A tryptophan sits at the end of a helix in a rhodanese-like domain-containing protein from Pseudomaricurvus sp. HS19, our target. Leucines, valines and a tyrosine run along the same helix, with charged residues and an N-terminal loop nearby. The binder is a 69-residue minibinder that lays two helices across this surface.

The target sequence is: MCAVASADEAPLAVTGATTITVPQARYLYERGAVFVDVRSREDWQAGHIRGALHLDFRNDFDLLQSITSIKADTPLVLYCESRHCLRSAYASLVSVLWGYQHVYYFRDGYFAWMLQDYPMTFRTVAGTLN

The binder starts as: MREERIEAVLAQAERMVEYYIRRALYRYRRAARDGGSFKKAFKELNEFFDEIEAFMKLVRKAFKKKKKQ

Predicted starting complex, target first:
């Protein structure tokens, strides 16, 4: 079912979430949706979508529910490196299970955003903290 | 939240785990047989295990909250 994607790619859809394209992700970005980067700290530090919240899927994603500014009706855009990364699909599933009402699965991820030269932050030890 | 939504999410989670682990194991066996990148295939398999473990821990948190009803 969701395995319609090629063998090397993440699912095309996540139950209860909306799969979005790069232009749709940009549209949501301009409307203030909360972008959540589920990649490793190293990847996030190298470069991420500007303003994205970093919640490493393996270690930090459970903290999403502790962020008081993020409500059940807050639009959440979940992304990983590319369409080859399963972590954003898993994060989307968990977010739906936890009751978030507007979960956007940005399947093509940071790679696609970067290819469009959309707003990014390059984090350094001196430039950005946390 | 309706039980049907929870079941649908868990059903997809189950299908994803089955599909991607079989894919990783297939690649591992192909590398061992055909001289491919054995280290890469093994690393991929371990990463899937780590991700599945993290996913299941996060799923459990949803059920812990529901017990407080």

Every structure and outcome here reflects how a computational model sees the interface, and none comes from an experiment. Each variant makes one or two swaps in the parent, meaning the best binder design so far.

What happens if we change alanine 54 to aspartate, in the binder's second helix? The swap is predicted to impair binding. Ala54 rests against the target's Phe57 and Arg58, and the variant cannot be placed reliably on the target. An acid might seem a natural partner for that arginine, but crowding a charge against a phenyl ring may cost more than it returns. Ala54 stays.

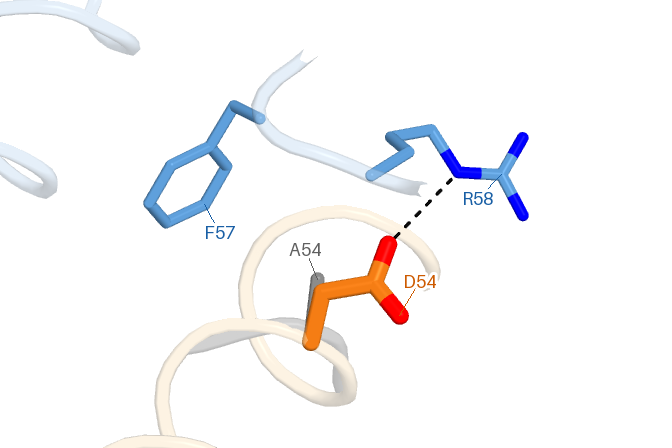
Alanine 54 to aspartate, with the old side chain in gray, the new one in orange, and the target's Phe57 and Arg58 in blue. Throughout, dashed lines are the polar contacts of just the one model drawn; the text counts only contacts that most of the models share.

How about isoleucine 52 to leucine, on the same helix? Predicted binding is essentially unchanged. Both side chains only graze the target's Tyr90, so rearranging the same carbon atoms probably makes little difference to the interface. The parent keeps Ile52.

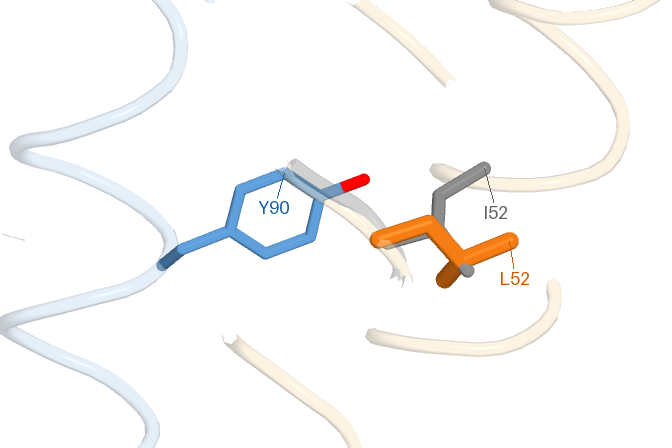
Isoleucine 52 to leucine, beside the target's Tyr90.

What does glutamine 12 to glutamate do in the first helix? It is predicted to diminish binding. Gln12 hydrogen-bonds to the backbone of the target's Ala13 and Thr15, and to the Thr15 side chain, while lying against Val14 and Leu93. With glutamate, no trustworthy arrangement of the complex emerges. An amide can both donate and accept hydrogen bonds, whereas a carboxylate only accepts, which may leave this loop poorly matched. Gln12 remains.

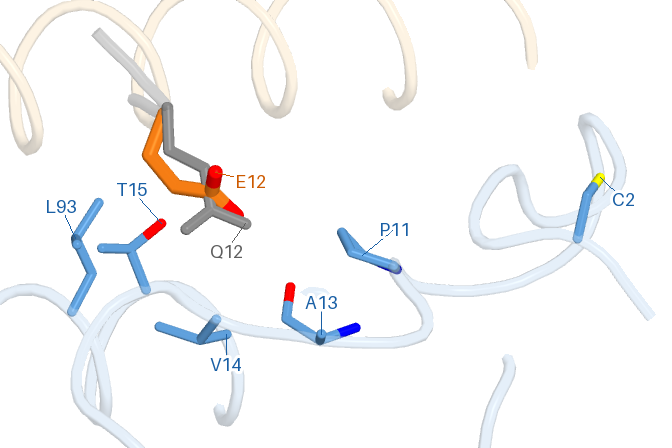
Glutamine 12 to glutamate, among the target's Ala13, Val14, Thr15 and Leu93.

What comes of alanine 62 to tryptophan, late in the second helix? This swap is predicted to boost binding. Alanine reaches only the target's Leu97, while the broad indole ring also meets Trp98, plausibly covering more of the hydrophobic helix end. Elsewhere, the binder's Arg5 gains a hydrogen bond to the backbone of target Val96, and its Leu58 loses a backbone hydrogen bond to Trp98. The Trp62 variant becomes the parent.

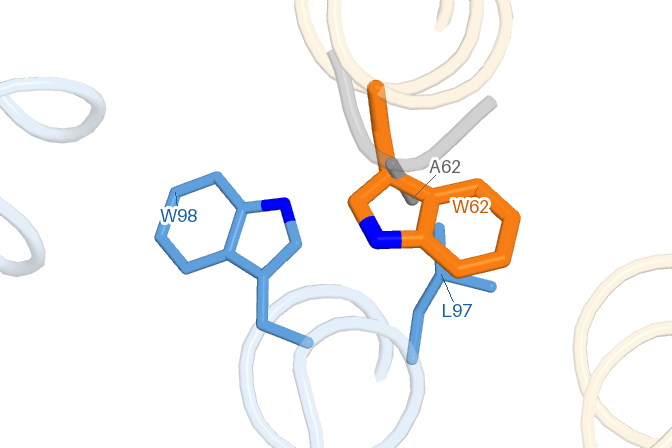
Alanine 62 to tryptophan, with the target's Leu97 and Trp98.

And glutamate 51 to glutamine, in the second helix? Binding is predicted to hold steady. Glu51 forms salt bridges with the target's Arg58 and Arg87. Glutamine gives up both but still leans on the target's Arg87 and Tyr90, suggesting that the charge pairs add little net benefit, as is common near water. The parent is unchanged.

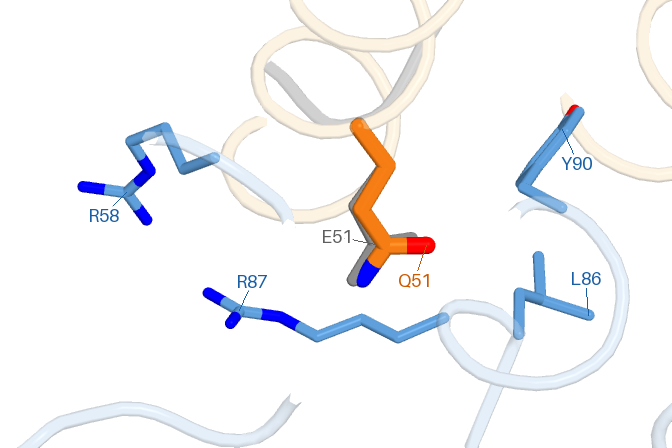
Glutamate 51 to glutamine, near the target's Arg58, Leu86, Arg87 and Tyr90.

What if tyrosine 19 to isoleucine comes with leucine 58 to valine, one swap in each helix? The pair is predicted to impair binding severely. In the parent, Tyr19 hydrogen-bonds to the backbone of target Ala7, and Leu58 nestles among the target's Phe57, Phe61, Asp62, Val94 and Trp98. The variant has no dependable docked position. Valine is shorter and less comfortable in a helix, so it may underfill that pocket, though losing the tyrosine could matter too. Neither swap is kept.

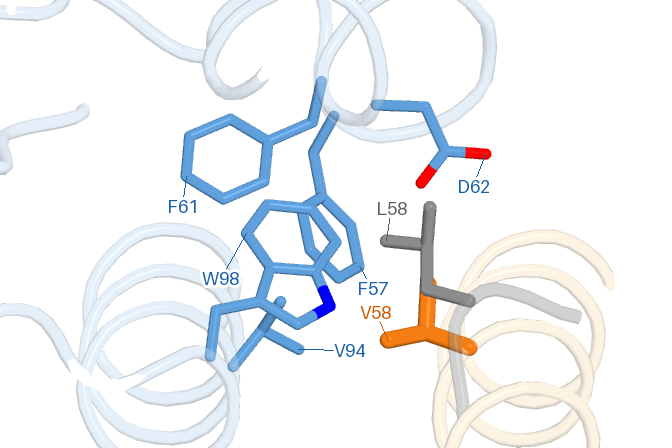
Leucine 58 to valine, among the target's Phe57, Phe61, Asp62, Val94 and Trp98.

How does arginine 27 to tyrosine fare, far along the first helix? It is predicted to diminish binding. Arg27 makes a salt bridge with the target's Asp8, whereas tyrosine finds no lasting partner. The binder's Tyr20 also loses its hydrogen bond to target Glu9 and its contact with Pro11, and Arg5 loses its hydrogen bond to target Val96. A looser hold on the acidic loop may outweigh a new salt bridge between binder Asp50 and target Arg58. Arg27 stays.

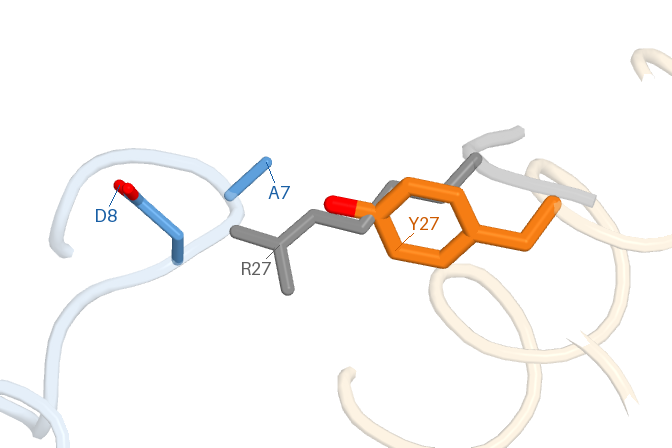
Arginine 27 to tyrosine, by the target's Ala7 and Asp8.

What about valine 9 to leucine, early in that helix? The variant is predicted to impair binding. Val9 fits against the target's Leu93, Val96 and Leu97, and leucine keeps these neighbors while adding Thr15. However, the binder's Arg5 lets go of target Val96, and its Gln12 leaves target Val14. The longer side chain seems to gain reach at its neighbors' expense, and the parent retains Val9.

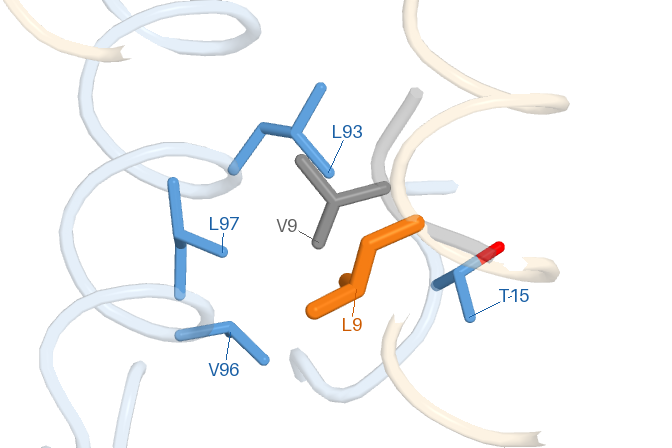
Valine 9 to leucine, with the target's Thr15, Leu93, Val96 and Leu97.

What follows from arginine 23 to methionine, also in the first helix? This is predicted to improve binding. Arg23 hydrogen-bonds to the backbone of the target's Ala7 and touches Asp8, while methionine simply rests on Ala7. A flexible, uncharged side chain may be easier to settle beside alanine, although the contacts offer no firm explanation. Met23 joins Trp62 in the new parent.

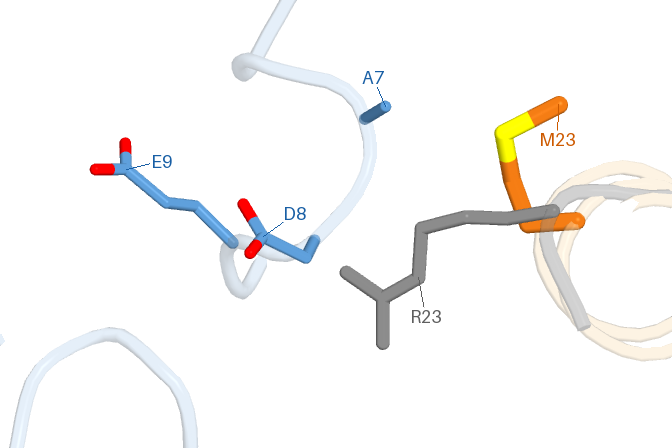
Arginine 23 to methionine, alongside the target's Ala7, Asp8 and Glu9.

What is the effect of arginine 27 to asparagine together with alanine 54 to tryptophan? They are predicted to diminish binding sharply. In this parent Arg27 hydrogen-bonds to the backbone of target Ala7, and the shorter asparagine makes no persistent contact. Trp54 keeps alanine's target partners, Phe57 and Arg58, and adds Asn59. The ring may be too bulky for a close approach, or the missing arginine may be costly. Both positions have already resisted a single swap, so blame cannot be assigned, and the pair is dropped.

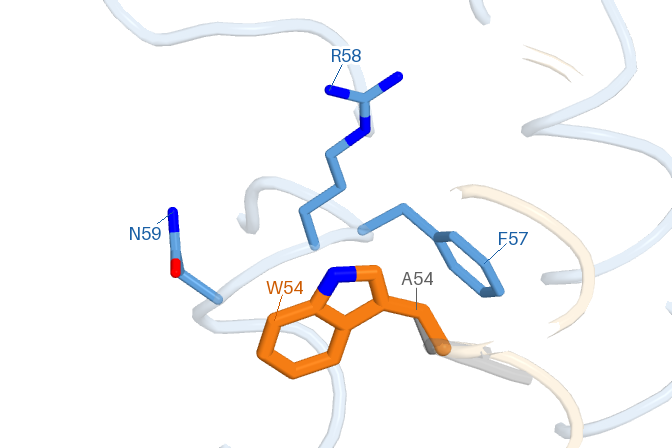
Alanine 54 to tryptophan, with the target's Phe57, Arg58 and Asn59.

How do tyrosine 19 to valine and isoleucine 52 to tyrosine work out together? They are predicted to impair binding. Tyr19 now only brushes the target's Ala5, Ser6 and Ala7, and valine brushes Ala7 alone. Tyr52 makes fuller contact with target Tyr90 than isoleucine does, but the binder's Val9 loses target Val96 and Leu97. Either swap might shift how the helices sit on the target, and neither goes forward.

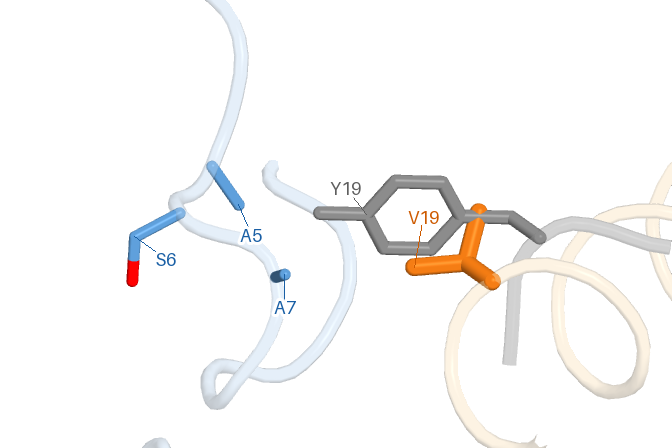
Tyrosine 19 to valine, near the target's Ala5, Ser6 and Ala7.

What happens with glutamine 12 to histidine? The swap is predicted to diminish binding greatly. The parent's glutamine still hydrogen-bonds to the backbone of target Ala13 and Thr15, while the histidine variant yields no convincing complex. Histidine can donate and accept hydrogen bonds, but from a rigid ring. Taken with the glutamate result, this suggests that the loop needs both the chemistry and the shape of glutamine, which stays.

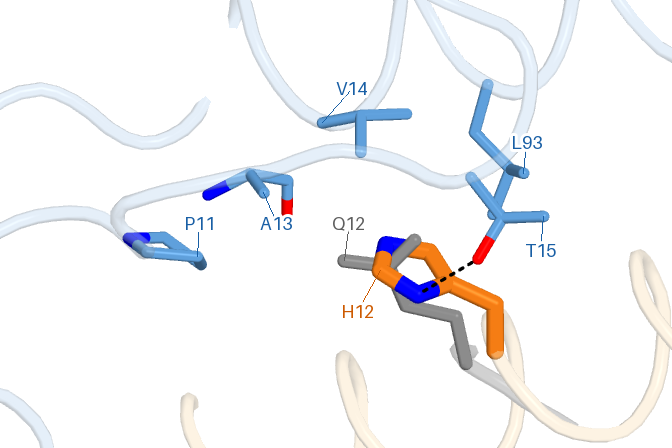
Glutamine 12 to histidine, among the target's Pro11, Ala13, Val14, Thr15 and Leu93.

And valine 59 to lysine, in the second helix? It is predicted to impair binding by a wide margin. Val59 sits against the target's Leu97, which lysine hardly reaches, and the binder's Phe55 loses contact with target Leu93. A charged group is probably unwelcome along this oily strip, and gains elsewhere, including a salt bridge from binder Asp50 to target Arg58, do not compensate. Val59 is retained.

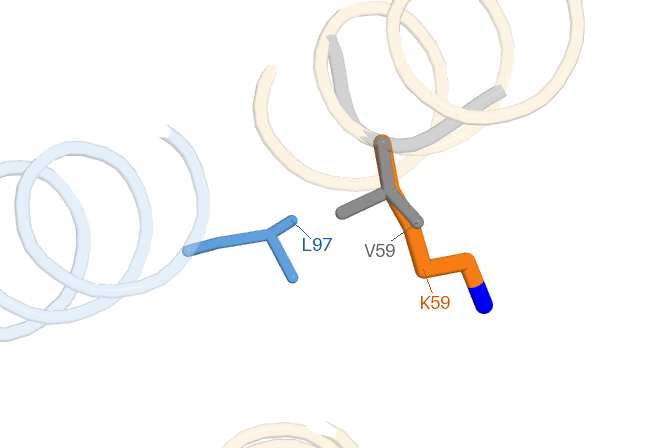
Valine 59 to lysine, beside the target's Leu97.

What if phenylalanine 48 to leucine accompanies glutamate 51 to aspartate, a helical turn apart? The combination is predicted to boost binding. Leu48 only skims the target's Leu86, where phenylalanine makes firmer contact. Asp51 stays against the target's Arg87 and Tyr90, but the salt bridge moves from Arg87 to Arg58, which the binder's Asp50 now also touches. Shorter side chains may let this stretch of helix settle more comfortably, though neither swap can be credited alone. Both enter the parent.

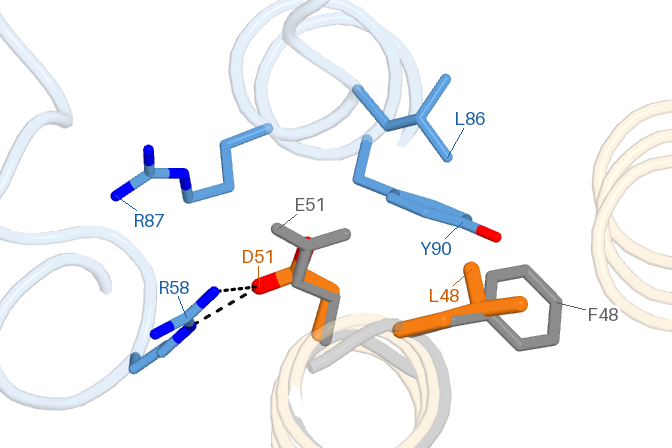
Phenylalanine 48 to leucine and glutamate 51 to aspartate, with the target's Arg58, Leu86, Arg87 and Tyr90.

What does lysine 66 to isoleucine do, near the binder's C-terminus? It is predicted to improve binding. Neither residue has a sustained contact with the target, so direct interactions do not explain the result. Farther away, binder Met16 picks up target Leu93, and binder Met23 loses target Ala7. Removing one charge from a lysine-rich tail might affect the binder's own structure, but that is a guess. Ile66 is carried forward.

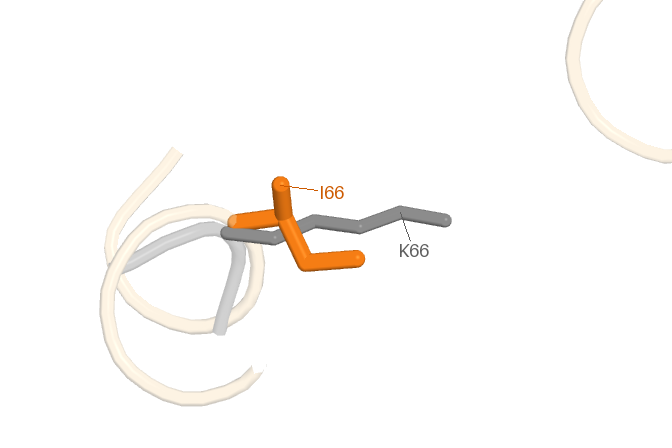
Lysine 66 to isoleucine, with no target residue near enough to show.

How about methionine 16 to leucine, midway along the first helix? This swap is predicted to diminish binding substantially. Met16 spans the target's Pro11, Tyr90 and Leu93, linking the loop to the helix. Leucine touches only Pro11, and the binder's Val59 also slips off target Leu97. Although the two residues are similar in size, methionine's unbranched chain appears to reach where leucine cannot. The parent keeps Met16.

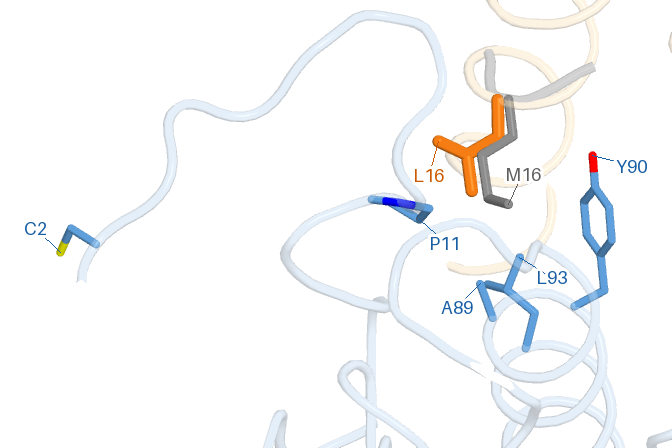
Methionine 16 to leucine, among the target's Pro11, Ala89, Tyr90 and Leu93.

What comes of aspartate 50 to glutamate, in the second helix? Predicted binding stays about level. Asp50 lies against the target's Arg58, and the longer glutamate adds a salt bridge to it, while binder Met23 regains target Ala7. The attraction may be offset by the cost of immobilizing a flexible, well-hydrated side chain. Asp50 remains.

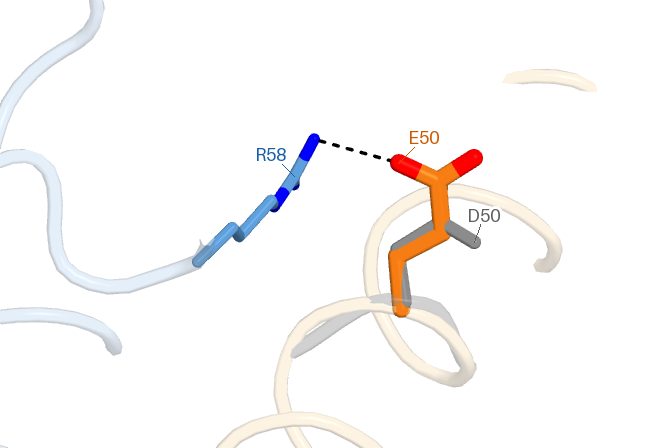
Aspartate 50 to glutamate, next to the target's Arg58.

What about leucine 25 to glutamate, in the first helix? It is predicted to impair binding heavily. Neither side chain holds on to the target, yet the helix's contacts shift. The binder's Arg5, Ile6 and Val9 lose the target's Val96, Leu97 and Leu93, respectively, while its Met16, Tyr19 and Met23 gain target Ala89, Pro11 and Glu9. Leucine may support the binder's own fold in a way that a charged residue cannot, and Leu25 stays.

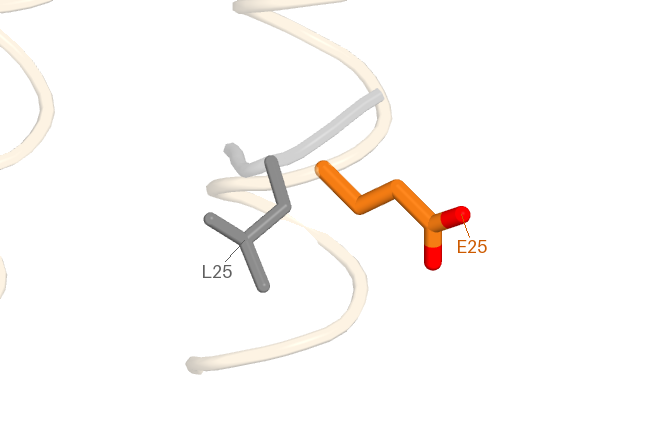
Leucine 25 to glutamate, with no target residue close enough to draw.

The best design overall combines Met23, Leu48, Asp51, Trp62 and Ile66. Together, these swaps are predicted to improve binding greatly over the start, and the interface is modelled with confidence.

Its sequence is: MREERIEAVLAQAERMVEYYIRMALYRYRRAARDGGSFKKAFKELNELFDDIEAFMKLVRKWFKKIKKQ

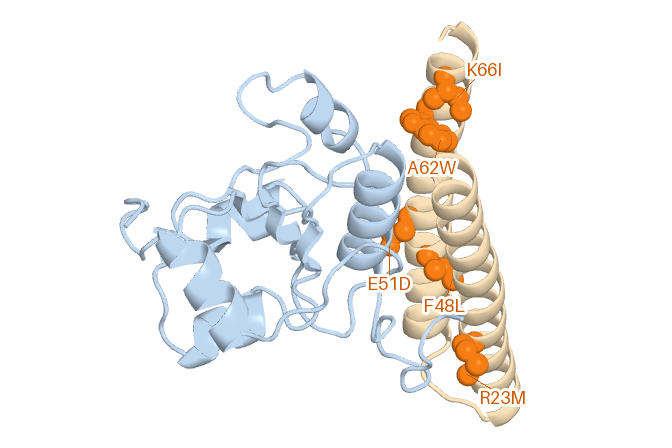
The whole final complex, with the target in pale blue, the binder in pale orange, and the side chains that differ from the start as orange spheres.

For this target, the predictions favor a well-fitted hydrophobic face over the helix bearing Tyr90, Leu93, Val94, Val96, Leu97 and Trp98. On the binder, that means compact valines at 9 and 59, a flexible methionine at 16 and a large aromatic ring at 62, alongside Ile6, Phe55 and the pocket-filling Leu58. Along the target's N-terminal loop, they favor the binder's Gln12 for its backbone hydrogen bonds, with Tyr20 supplying another and methionine preferred to arginine at 23. Near the target's Arg58 and Arg87, they favor a small Ala54 and the shortened pair of Leu48 and Asp51 on the binder.

The predictions argue against putting aspartate at binder position 54 or lysine at 59, replacing the amide at 12, or treating leucine as interchangeable with the residues at 9 and 16. They also favor keeping the binder's Leu25 and Arg27 and choosing Ile66, although none is part of the final interface. Adding or removing salt bridges to the target's arginines does little on its own, so predicted binding seems to depend more on how well each side chain fits without disturbing its neighbors.